The binder covers a methionine-rich patch on a copper-binding protein from Sphingomonadaceae, made up of an exposed strand, the tryptophan-bearing loop that leads into it, and a neighbouring turn.

Target: MKATFSMRAAFMLLVTPIAASALAQGSRPAASAVKSGSGSGTITAVDAKGGTVTIKHGPIPTIGWPAMTMTFRASPPTLLKGLRSGQRVAFTAKAKGMTAEVTAISPH

Starting design, a three-helix minibinder of 66 residues: SAADYRTYSTDEAERLYRRLVRAARNGMSRDEIERILAGAFSELEPENRRAMIRHMIRQIDEELAA

Computed backbone of the complex, before any changes:
Amino acid sequence: MKATFSMRAAFMLLVTPIAASALAQGSRPAASAVKSGSGSGTITAVDAKGGTVTIKHGPIPTIGWPAMTMTFRASPPTLLKGLRSGQRVAFTAKAKGMTAEVTAISPH
Amino acid sequence: SAADYRTYSTDEAERLYRRLVRAARNGMSRDEIERILAGAFSELEPENRRAMIRHMIRQIDEELAA
């Protein structure tokens, strides 16, 4: 018989209708997780005014992306200063869901 | 020629994702979602295309479960 009593507690908390959701950590979806990863590849286009760079890159495992050619926004756009098509680069991408930005990039 | 000439952008991928999440909520089958993704990433080599499709499906499923 034990105790059985779990009752407790319960109860001061009644005050709360805490919209439980308040603490439902499950309300923070996994899709909101921010991931970052390093990649490398060759620049195929730079749009410095638009703040984008297109890179034919190898896999970026930490964010789950395979090798592909992708146009990224650079954050900040000034990272693109001096970069040109044809350069091989190493870069860091920061991704959340399917949105990703380049946050560091340099020739190598 | 296709405007995408097989370059993908993160903005386009995000728009496709959001459309597919809505379609899944409205009853689109998993098979149709996979066919749309296969077309969208058709220029990737097969192994890379499968990896991207798996990634997108995983993201969709997490969103639907939230």

The structures here are computed, and every statement about binding is a prediction drawn from them, not a measurement.

The binder's Y8 and T10 form backbone hydrogen bonds with the target strand around T69 and T71, while helices 1 and 3 cover the target's W65, P66 and M98. Each trial makes swaps in the template, the best design so far.

## Trial 1: positions 14, 26 and 47

E14->A, N26->R and E47->D come together. Only E14, on helix 1, has steady contacts, hydrogen bonding to the target's M98 and T99. The modelled interaction gets stronger, and all three swaps enter the template. A14 only grazes those residues, while the binder's M52 gains contact with target M68. The glutamate's hydrogen bonds seem dispensable, though no single swap can be credited.

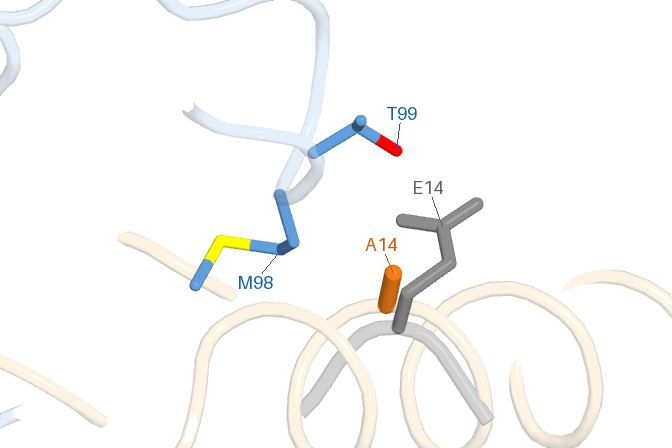
E14->A beside M98 and T99, with the old side chain gray, the new one orange and target residues blue. Only one of the repeated predictions is pictured each time, with dashes for its possible hydrogen bonds; the text counts only contacts that most of the models share.

## Trial 2: positions 9 and 62

S9->V changes a loop residue that brushes the target's M70 and T71, and E62->L a helix 3 residue that skims target A30 and A31. Predicted binding falls sharply, so the template stands. The variant cannot be placed reliably on the target, leaving the cause open.

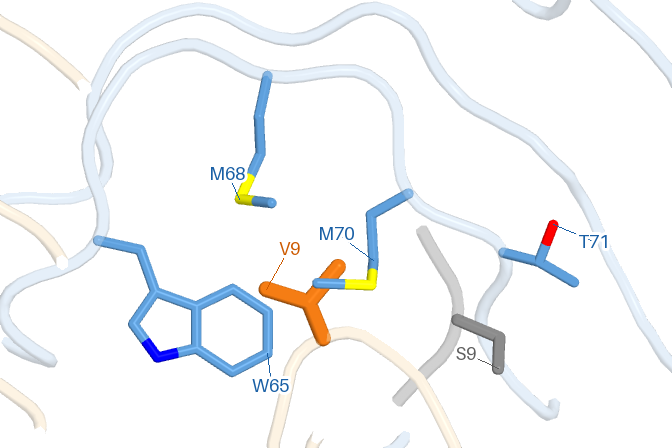
S9->V laid onto the template's pose, near target W65, M68, M70 and T71.

## Trial 3: position 9

S9->D alone puts a charge where the serine lightly meets the target strand. This is expected to hurt and is dropped. The binding position is uncertain, but a carboxylate may be costly to bring close to the target's M70.

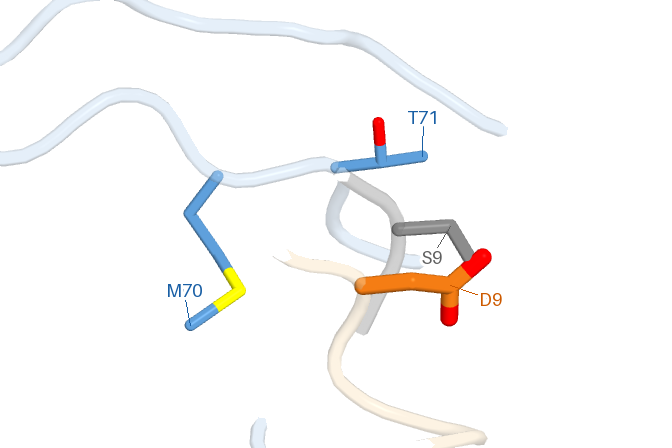
S9->D beside target M70 and T71.

## Trial 4: position 10

T10->V replaces a hydroxyl with a methyl at the start of helix 1. The threonine nestles among the target's W65, M70, F72 and A100, hydrogen bonding to the A100 backbone. The result is a stronger modelled interaction, and the template takes V10. Valine gives up that bond but adds contact with target T99, and the binder's Q59 reaches target G97. A nonpolar group of the same shape plausibly suits this greasy pocket.

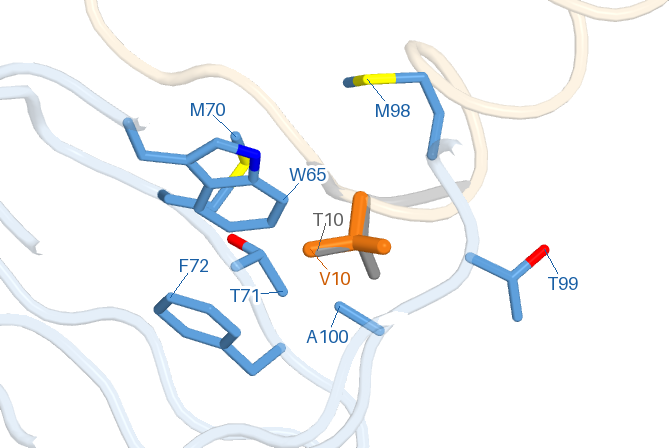
T10->V among target W65, M70, F72, T99 and A100.

## Trial 5: positions 13, 44 and 51

The swaps are A13->G, L44->N and A51->G. A13 grazes the target's M98, L44 leans on its M68, and A51 rests against its P66. The modelled interaction gets much weaker, and none is kept. No dependable complex emerges; glycines may loosen helices 1 and 3, and asparagine is probably a poor partner for methionine.

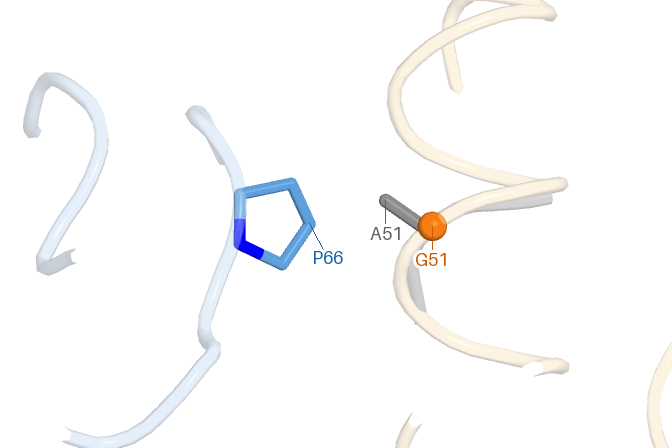
A51->G laid onto the template's pose, next to target P66.

## Trial 6: position 10

V10->L enlarges the residue in the pocket lined by target W65, M70 and F72. It is expected to hurt badly, so valine stays. The model finds no convincing placement, perhaps because leucine, which branches farther from the backbone, is too long for the pocket.

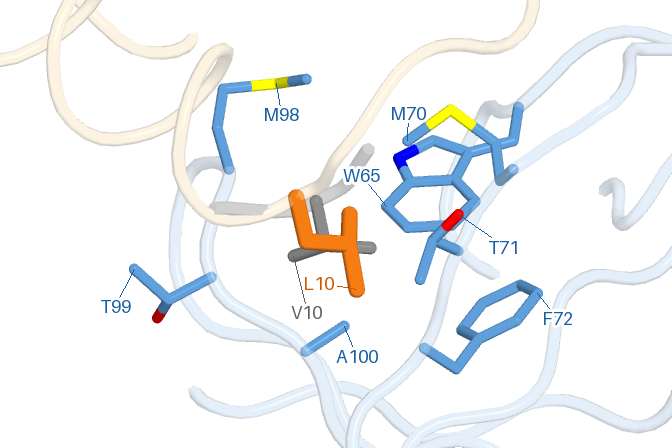
V10->L with target W65, M70, F72 and A100.

## Trial 7: position 14

A14->E restores glutamate where alanine now rests against the target's M98. Predicted binding is essentially unchanged, and the template keeps A14. The glutamate touches target M98 and T99, while the binder's N48 loses a hydrogen bond to the backbone of target A67. Either residue seems acceptable, which cautions against crediting alanine for trial 1.

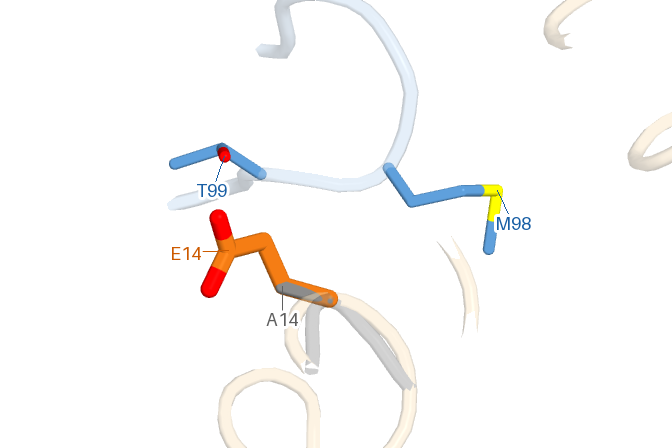
A14->E beside target M98 and T99.

## Trial 8: positions 10, 14 and 55

V10->I in the pocket and A14->E beside target M98 join H55->N on helix 3. H55 contacts the target's G64, W65 and M98, with hydrogen bonds to W65 and the I63 backbone. The modelled interaction weakens, and the set is discarded. E14 hydrogen bonds to target T99, but I10 loses target M70, F72 and T99, and N55 loses target W65 and M98. Since A14->E alone is neutral, thinner hydrophobic contact at the other two positions is the likelier cause.

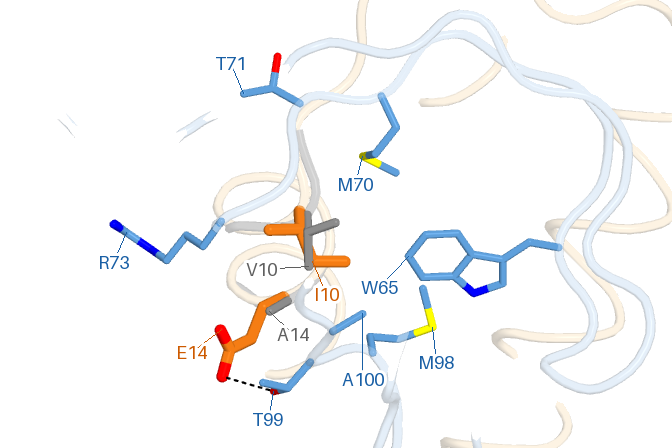
V10->I and A14->E near target W65, M70, M98, T99 and A100.

## Trial 9: positions 17 and 63

Y17->M replaces a helix 1 ring lying against target M98, and E63->T changes a binder residue with no lasting contact. Together they are expected to hurt, leaving the template as it is. M17 still meets M98 and T63 just reaches it, but the binder's H55 loses target G64. A flexible chain may cover M98 less well than a ring.

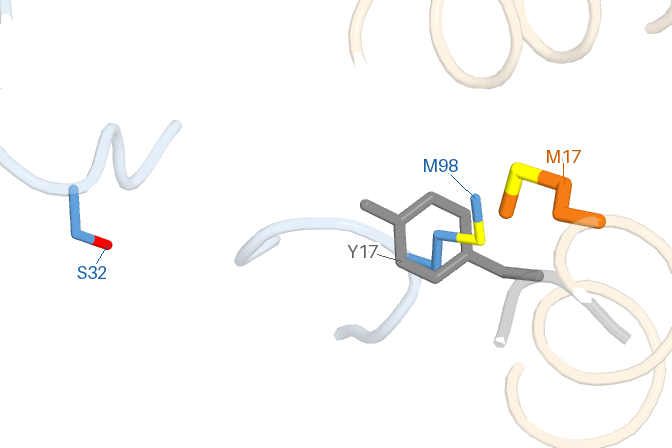
Y17->M with target S32 and M98.

## Trial 10: positions 10 and 41

V10->T returns threonine to the pocket, and F41->M alters a helix 2 residue in faint contact with target M68. The modelled interaction strengthens, and both are carried forward.

T10 regains its hydrogen bond to target A100, and the binder shifts. Its T7 meets target T54, S9 meets target T71, and N48 bonds to the backbone of target T69, while Y8 lets go of target M68, T69 and M70. Valine is preferred in trial 4, so the gain probably depends on M41, which may reseat the binder in a way that suits threonine.

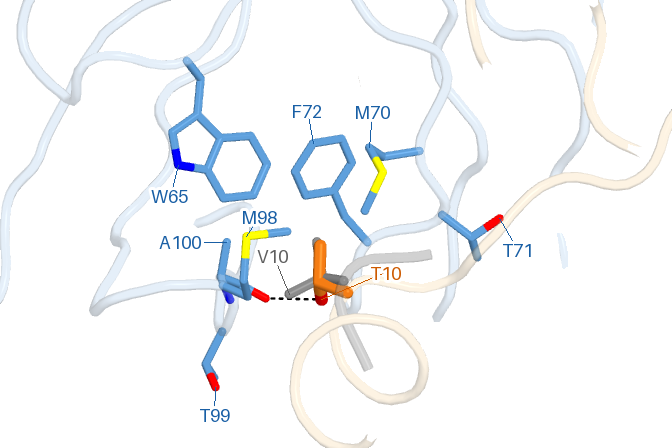
V10->T among target W65, M70, T71, F72 and A100.

## Trial 11: positions 11, 14 and 17

D11->H, A14->T and Y17->F all fall on helix 1. D11 forms a salt bridge with the target's R73, A14 touches its M98 and T99, and Y17 covers M98. A large loss in predicted binding rules the set out. With no trustworthy structure, removal of the salt bridge is a reasonable suspect but cannot be singled out.

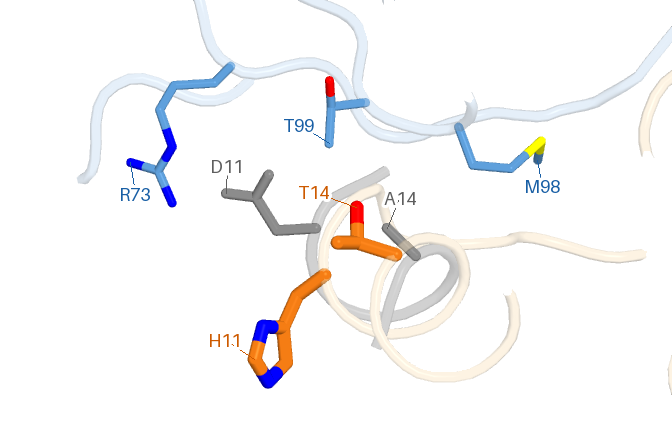
A14->T and D11->H with target R73, M98 and T99.

## Trial 12: positions 8 and 55

Y8->P accompanies H55->M. By now Y8 offers only a backbone hydrogen bond to target T71, while H55 lies against target W65, P66, M68 and M98. The pair is expected to help and joins the template.

P8 keeps the backbone bond and, along with T7, gains target M70. M55 keeps the histidine's partners, and the binder's A51 settles onto target P66 and M68. Proline may stiffen the loop in its bound shape, and methionine may better match the nonpolar surroundings; their shares cannot be separated.

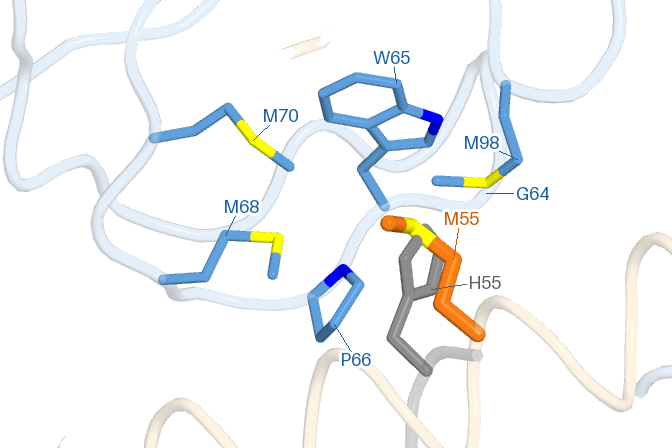
H55->M against target W65, P66, M68 and M98.

## Trial 13: positions 8 and 17

P8->F replaces the proline on target M70, and Y17->F removes the hydroxyl from the ring on target M98. The modelled interaction gets weaker, so neither stays. F17 still touches M98 and F8 keeps the backbone bond, but both F8 and T7 are out of contact with M70. That points toward the loss of proline, without proving it.

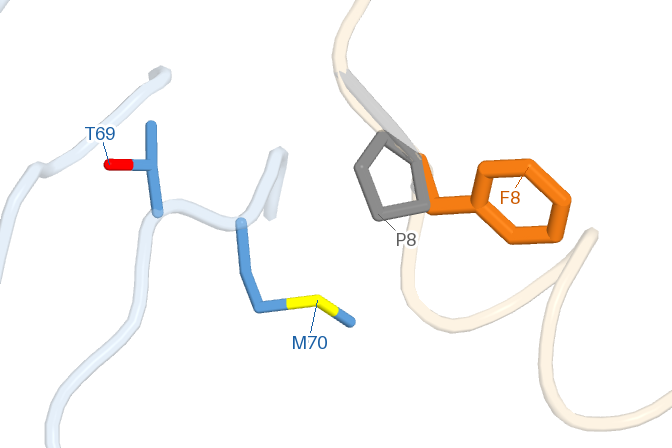
P8->F beside target T69 and M70.

## Trial 14: position 7

T7->Y puts a large ring where the loop threonine fits against the target's T54, T69 and M70. Predicted binding drops steeply, and T7 is retained. Tyrosine holds only T69, and the binder's A51 loses target M68. The site appears to need a compact side chain that lets the loop lie close.

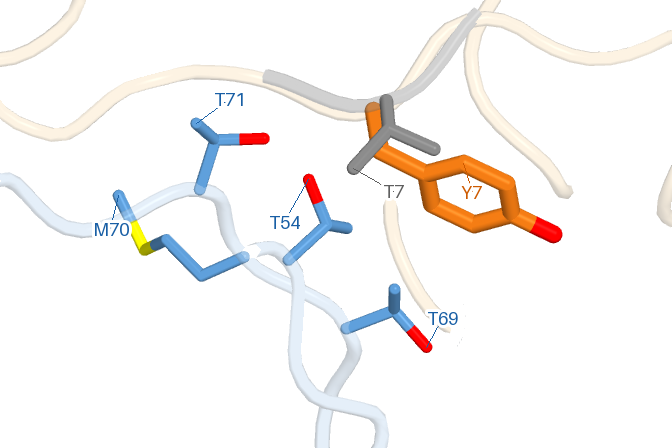
T7->Y with target T54, T69, M70 and T71.

## Trial 15: positions 8 and 52

P8->N and M52->S make two neighbours of target M70 polar; M52, on helix 3, also touches target M68. The modelled interaction is far weaker, and the template is unchanged. The variant has no well-defined placement, but stripping nonpolar cover from these methionines is a plausible cause.

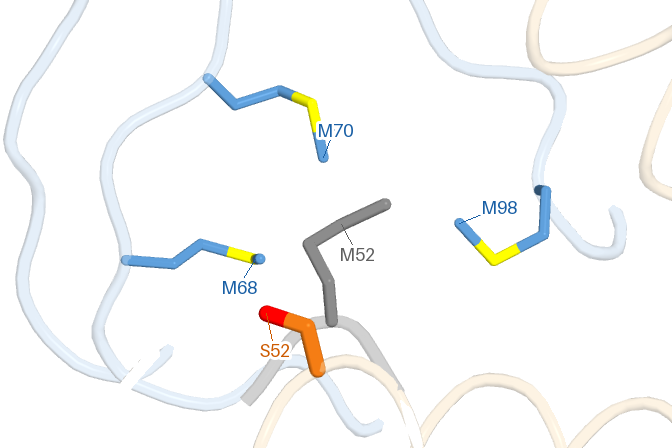
M52->S laid onto the template's pose, near target M68, M70 and M98.

## Trial 16: positions 11, 18 and 48

Here the swaps are D11->T, R18->E and N48->Y. D11 pairs with target R73, R18 skims target T99, and N48 bonds to the backbone of target T69. The combination is expected to hurt greatly and is set aside. The complex is too uncertain to read, though losing the charge pair and crowding the strand with a ring could each contribute.

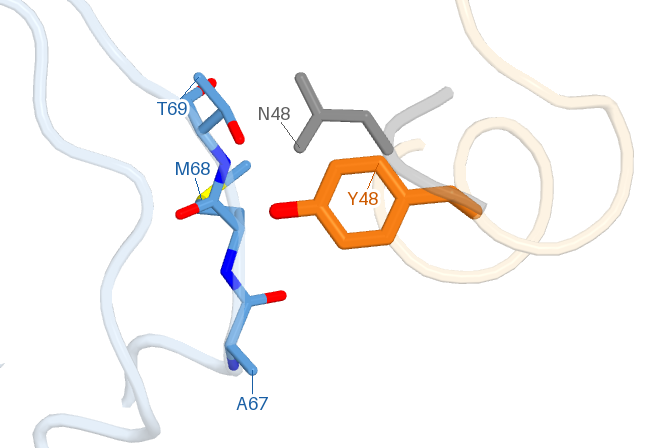
N48->Y laid onto the template's pose, beside target A67, M68 and T69.

## Trial 17: positions 8 and 17

P8->A and Y17->T shrink the residues on target M70 and M98, respectively. The modelled interaction weakens greatly, and both are dropped. A8 keeps its backbone bond but loses M70. T17 and the binder's A13 touch M98, while its A51 and M55 lose target P66. A looser loop and a smaller residue on helix 1 may together unsettle helix 3.

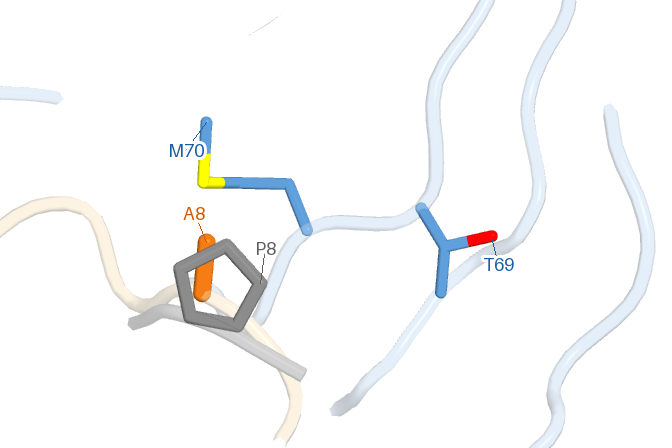
P8->A beside target T69 and M70.

## What this target wants

The best design is the template from trial 12, with a far stronger predicted interaction than the start. It carries Y8->P, E14->A, N26->R, F41->M, E47->D and H55->M.

Final design: SAADYRTPSTDEAARLYRRLVRAARRGMSRDEIERILAGAMSELEPDNRRAMIRMMIRQIDEELAA

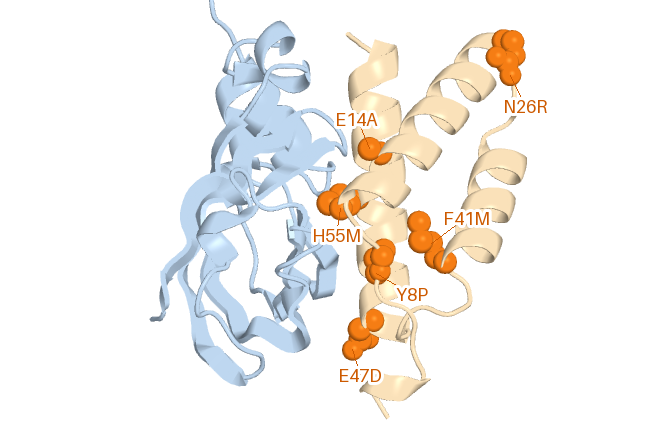
The final complex, with the target pale blue, the binder pale orange and side chains that differ from the start as orange spheres.

The predictions favor a binder loop that lies close along the target strand, with compact T7, rigid P8 and small S9, and backbone hydrogen bonds from positions 8 and 10 to target T71. Position 10 wants a small, beta-branched residue for the pocket formed by target W65, M70, F72 and A100: valine in the earlier pose, threonine alongside M41.

Around that anchor, the models favor nonpolar cover. The binder's A51, M52 and M55 spread over target W65, P66, M68 and M70, while its A14, Y17, M56 and Q59 gather around target M98. The polar links from D11 to target R73 and from N48 to target T69 look worth keeping, although these residues are only changed alongside others.

The clearest things to avoid are a bulky ring at binder position 7, aspartate at 9 and leucine at 10. Combined swaps also argue against helix glycines, small polar residues at 52 or 55, and replacing P8 or Y17.